# A helical minibinder against a Bacteriovoracales cyclic nucleotide-binding domain

A phenylalanine on one of the target's strands stood out in this site, for both helices of the modelled binder met at its ring. The target was a cyclic nucleotide-binding domain protein from Bacteriovoracales, and the binder had 66 residues. All structures and binding outcomes described here were predicted by computer, not measured.

Target sequence: MNDFLNNEGPKPIKFKKGQVLYVEGEPSNYVYLIKSGIVKLIKEDAGRLVAIARLKDKEFIGLESFFSDSSRKESAVAVEETNAFMIKRNDLKGAMKTCPEWMNDLISLMSGRLENTMDILRAHRISDDLEQGFGFGQDEEVKIKKSLEEYKKKKGL

Starting binder: DDDEEELERLLRRAKRAKDFFVDLLEDHLENGGSEDEIPPFLEAAIASLVYKEARAVFYIFKRFNQ

That phenylalanine was F60. Binder helix 1 lay against the target's strands, while helix 2 ran along its helices to a loop near the C terminus. Each mutant was compared with the working design, the best binder up to that point.

## The C-terminal loop and the rim

The first mutant paired V22Q in helix 1 with Y59F in helix 2 and was a poorer predicted binder. Binder V22 had rested against target L33 and K58, whereas glutamine hydrogen-bonded to the K58 backbone and touched F60. Without the tyrosine hydroxyl, binder position 59 lost its hydrogen bonds to the backbone of target D129 and L130. Either swap could have been responsible, and neither was kept.

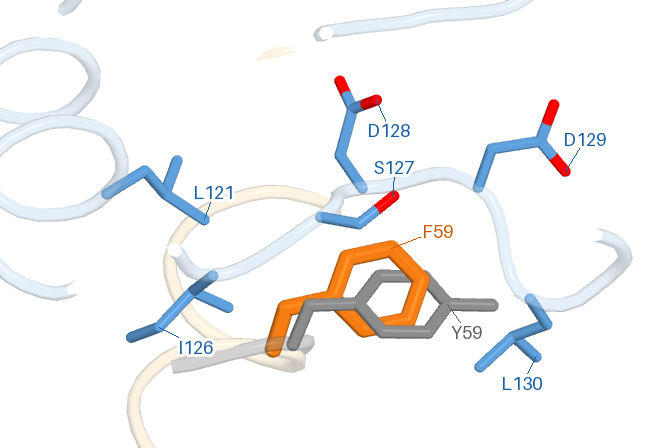
Y59F near target D128, D129 and L130, with the old side chain gray, the new one orange and target residues blue. Dashes in these pictures mark polar contacts in a single prediction; the discussion ignores those that don't recur across predictions.

Y59R alone was predicted to stabilize the complex. Arginine gave up the tyrosine's backbone partners but hydrogen-bonded to the backbone of target S127 and stayed against D128. A flexible, positive hydrogen-bond donor plausibly suited this acidic loop. The mutant became the working design.

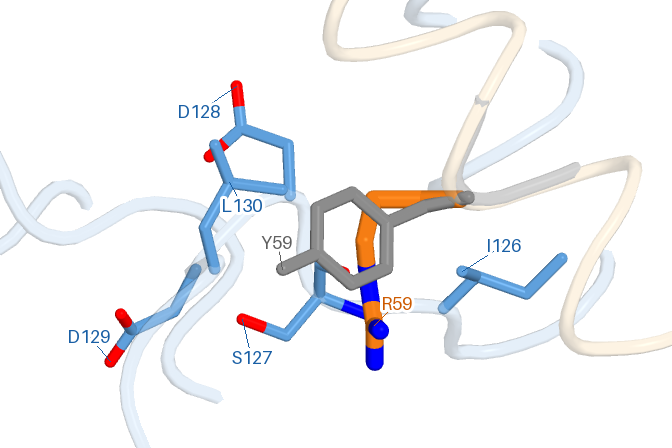
Y59R beside target S127, D128 and D129.

Combining H28K in helix 1 with L42Y and A56N in helix 2 left computed binding about level. Position 28 had no lasting target contact in either form. Tyrosine 42 kept target F67, M96 and C99, exchanging M103 for A95 and I107. Asparagine 56 added a hydrogen bond to target T117, but binder K52 and R59 lost theirs to the target backbone. The swaps were dropped.

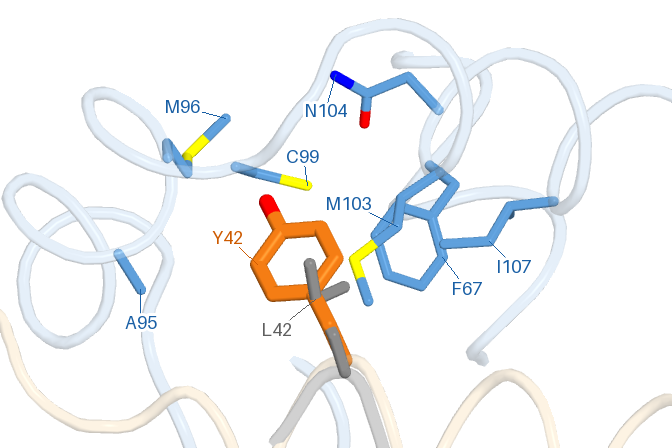
L42Y among target F67, A95, M96, C99 and I107.

H28K together with G33D in the binder's loop and R63H in helix 2 gave a predicted gain. Neither K28 nor D33 held a steady target contact, and histidine 63 stayed against target I126 while losing the arginine's bond to the H124 backbone. Elsewhere, binder R59 found the backbone of target I52. These contacts did not clearly explain the gain, and all three swaps were carried forward together.

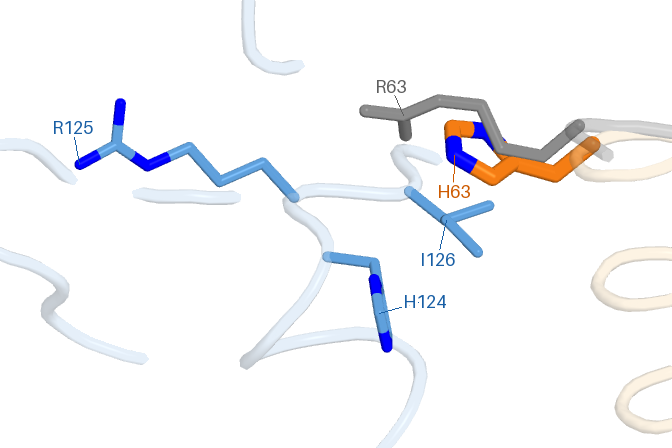
R63H next to target H124 and I126.

## Along the target's helices

With E53I, midway along helix 2, computed binding went down. The glutamate had lain against target R113 and hydrogen-bonded to T117. Isoleucine kept R113 and reached M110 and L114, but left T117. The new nonpolar contacts brought no net benefit, although the contact changes alone did not settle why. E53 stayed.

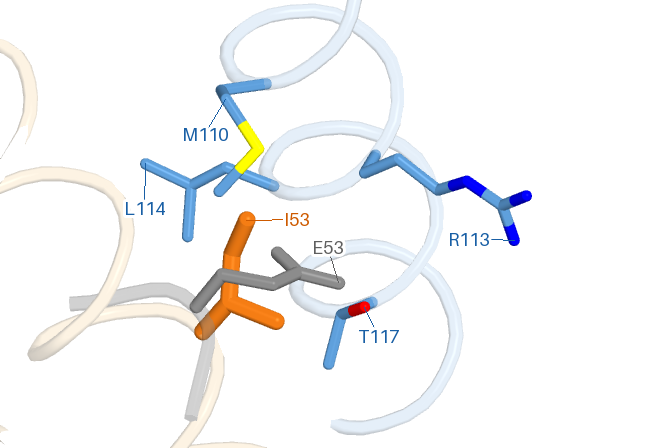
E53I facing target M110, R113, L114 and T117.

Three helix 2 swaps, I38V, A45R and F64Y, were predicted to destabilize the complex severely. Position 38 lost a glancing contact with target M103, and tyrosine 64 hydrogen-bonded to target H124, which the phenylalanine had simply leaned on. Arginine 45 put a long, charged chain against target L63, F67 and I107, where a methyl group had sufficed. That mismatch was a plausible cause, but it was never tested alone. The mutant was discarded.

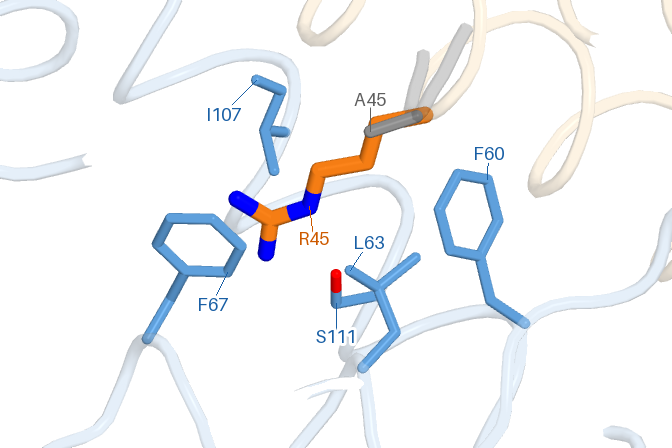
A45R near target L63, F67 and I107.

K18Y in helix 1 with E53W in helix 2 produced a large predicted loss. Tyrosine 18 preserved the bond to the backbone of target K58 and added contact with E59. Tryptophan 53 still hydrogen-bonded to target T117 and spread onto M110 and L114. Both swaps replaced a charge with a bulky ring, but the contacts did not show which was costly. Neither was retained.

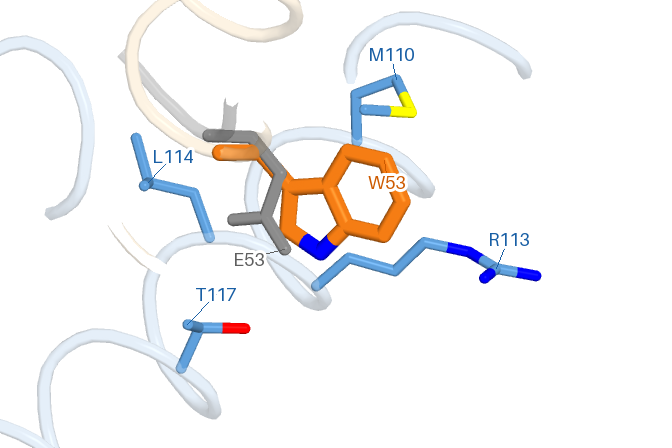
E53W alongside target M110, R113, L114 and T117.

L42Q, early in helix 2, made little difference to predicted binding. Glutamine let go of target F67 and M96, kept C99 and touched I107. Despite its nonpolar neighbours, the position seemed to tolerate a polar side chain. Leucine remained in the working design.

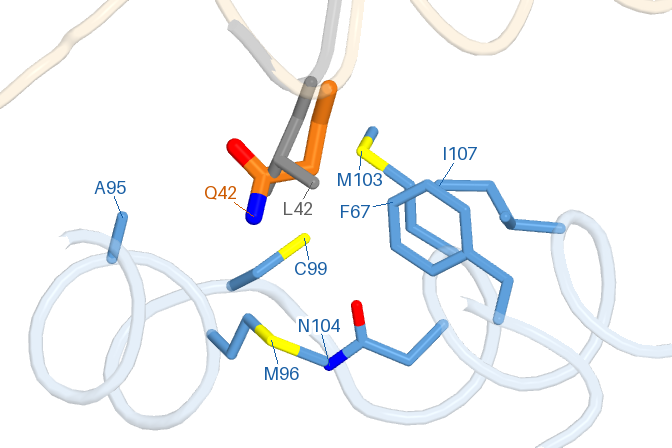
L42Q amid target F67, M96, C99 and I107.

One turn farther along, I46L was expected neither to help nor to hurt. Leucine retained target I107 and traded M103 for L106. The two isomers apparently covered this hydrophobic surface comparably, and I46 was left in place.

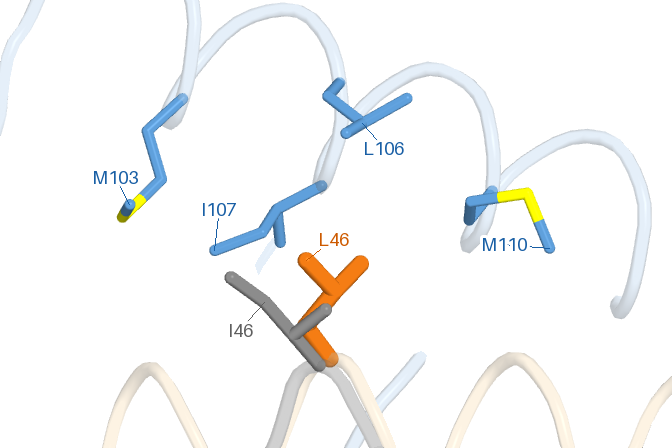
I46L against target M103, L106 and I107.

## Where strands and helices meet

Computed binding held steady with K52R in helix 2. Lysine had touched target F60 and L114 and hydrogen-bonded to the F60 backbone. Arginine kept L114 but turned to L55 and formed a salt bridge with target E64. This looked like an even exchange of polar partners, and the swap was not adopted.

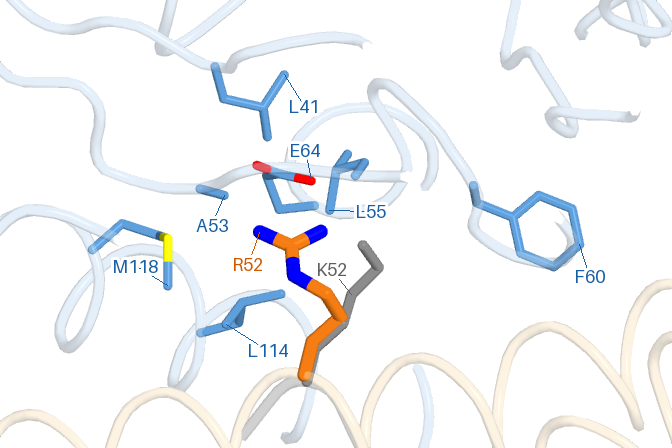
K52R among target L55, F60, E64 and L114.

L49I, a turn earlier in the helix, was expected to hurt. Isoleucine retained the leucine's contacts with target L63, F67 and M110 and added L114, yet binder K52, E53 and A56 each lost contact with a target neighbour. Branching close to the backbone may have disturbed how the helix sat. Leucine was kept.

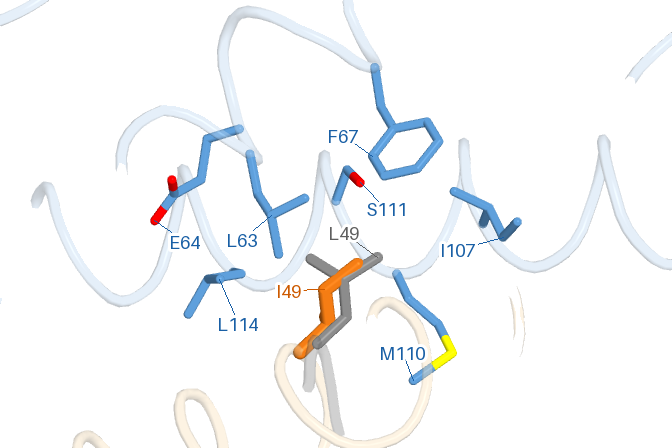
L49I surrounded by target L63, F67, M110 and L114.

E37I, near the start of helix 2, combined with K52R to make a better predicted binder. E37 had lacked a steady partner, and isoleucine only grazed target F4. Arginine 52 again paired with target E64, while binder R55 gained a salt bridge to E59 and, along with F58, contact with target L130. Since K52R alone had been neutral, the gain probably came from E37I or from the pairing, though the faint F4 contact hardly explained it. Both swaps entered the working design.

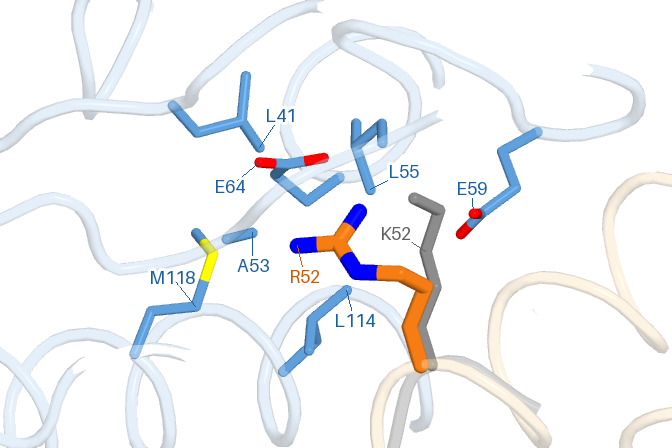
K52R near target L55, E64 and L114.

R55K in helix 2 left predicted binding essentially unchanged. Lysine kept the salt bridge to target E59 but lost the arginine's links to D128, L130 and the R54 backbone. Those extra links appeared dispensable as long as a positive charge remained. The working design kept R55.

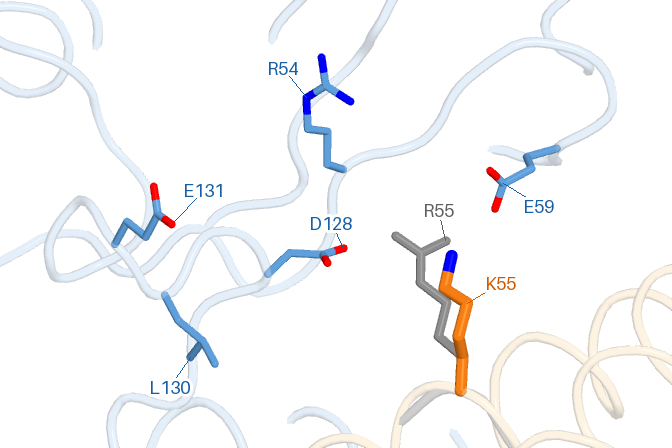
R55K near target R54, E59, D128 and L130.

## The hydrophobic pocket and its flanks

With F41H, early in helix 2, computed binding fell sharply. Phenylalanine had filled a pocket lined by target V31, F60, F66, F67, I87 and L92, and histidine reached only I87 and L92. Binder L42 and A45 also lost contacts. The smaller, more polar ring probably could neither fill the pocket nor repay the cost of leaving water. F41 stayed.

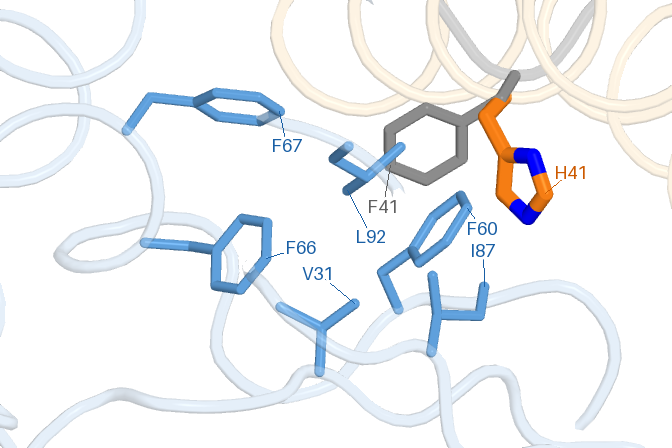
F41H within target V31, F60, F66, F67, I87 and L92.

Farther along helix 2, E53V was a comparable predicted binder. Valine gave up the salt bridge to target R113 and the hydrogen bond to T117, resting instead against M110, R113 and L114. The glutamate's polar bonds were therefore not essential in this background. Similar contacts had accompanied a predicted loss with isoleucine, so side-chain size or the intervening swaps may have mattered. Valine was not taken up.

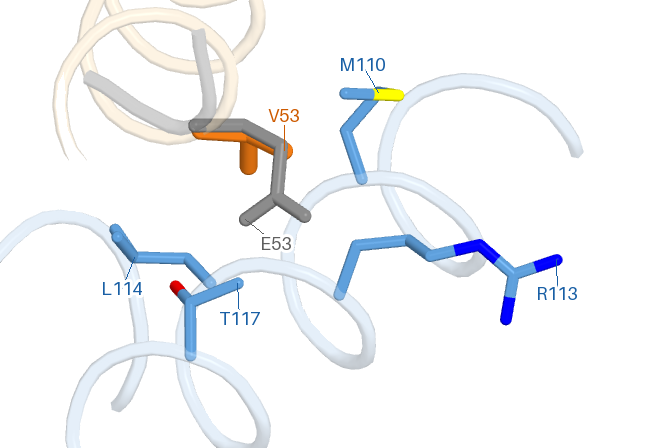
E53V beside target M110, R113, L114 and T117.

L29I in helix 1 with L42Y in helix 2 brought neither a predicted gain nor a loss. Isoleucine 29 touched target P10 and F85, as leucine had. Tyrosine 42 moved off target F67 and M96, reached I107 and hydrogen-bonded to N104, again suggesting a permissive position. Neither swap was kept.

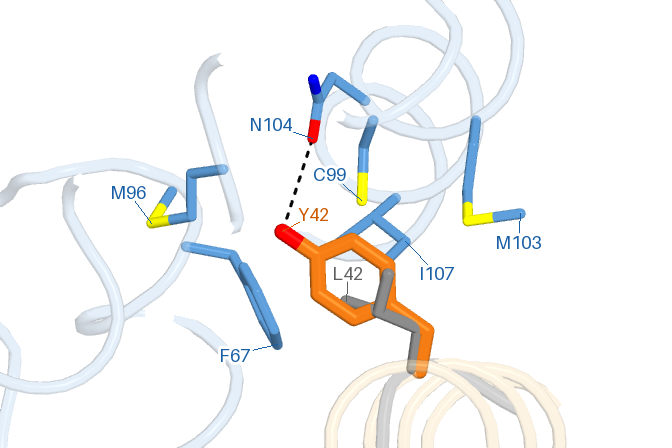
L42Y near target C99, M103, N104 and I107.

## The whole interface

The best design overall carried H28K, G33D, E37I, K52R, Y59R and R63H. It was a far better predicted binder than the starting design, and its interface was modelled with confidence.

Final binder: DDDEEELERLLRRAKRAKDFFVDLLEDKLENGDSEDIIPPFLEAAIASLVYREARAVFRIFKHFNQ

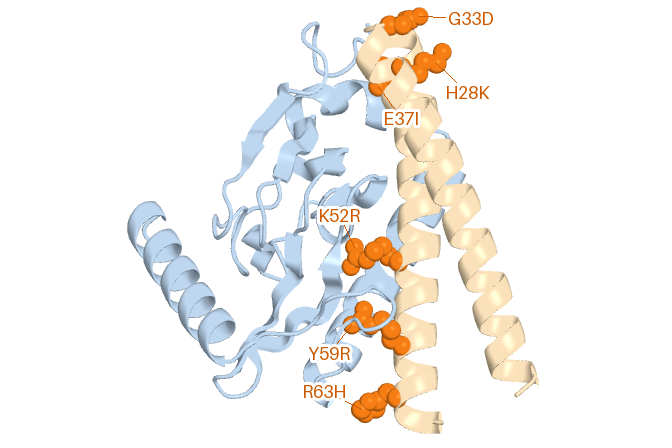
The final complex, with the target pale blue, the binder pale orange and side chains that differ from the start shown as orange spheres.

The predictions favored a hydrophobic core on binder helix 2, with phenylalanine at 41 in the pocket by target F60 and F67, and leucine at 49 against target L63 and M110. Alanine at binder 45 appeared preferable to arginine, though that evidence came from a combined mutant. Position 46 accepted either isoleucine or leucine, and 42 tolerated polar replacements.

Toward the target's acidic residues, the predictions favored arginine at binder 59 and accepted either lysine or arginine at 52 and 55. Position 53 was served by glutamate or, in the final background, valine. The rim residues K28, D33, I37 and H63 were supported only as parts of combinations. The clearest swaps to avoid were histidine at 41 and isoleucine at 49 or 53, along with the K18Y and E53W pair. Added contacts alone were an unreliable guide to predicted binding.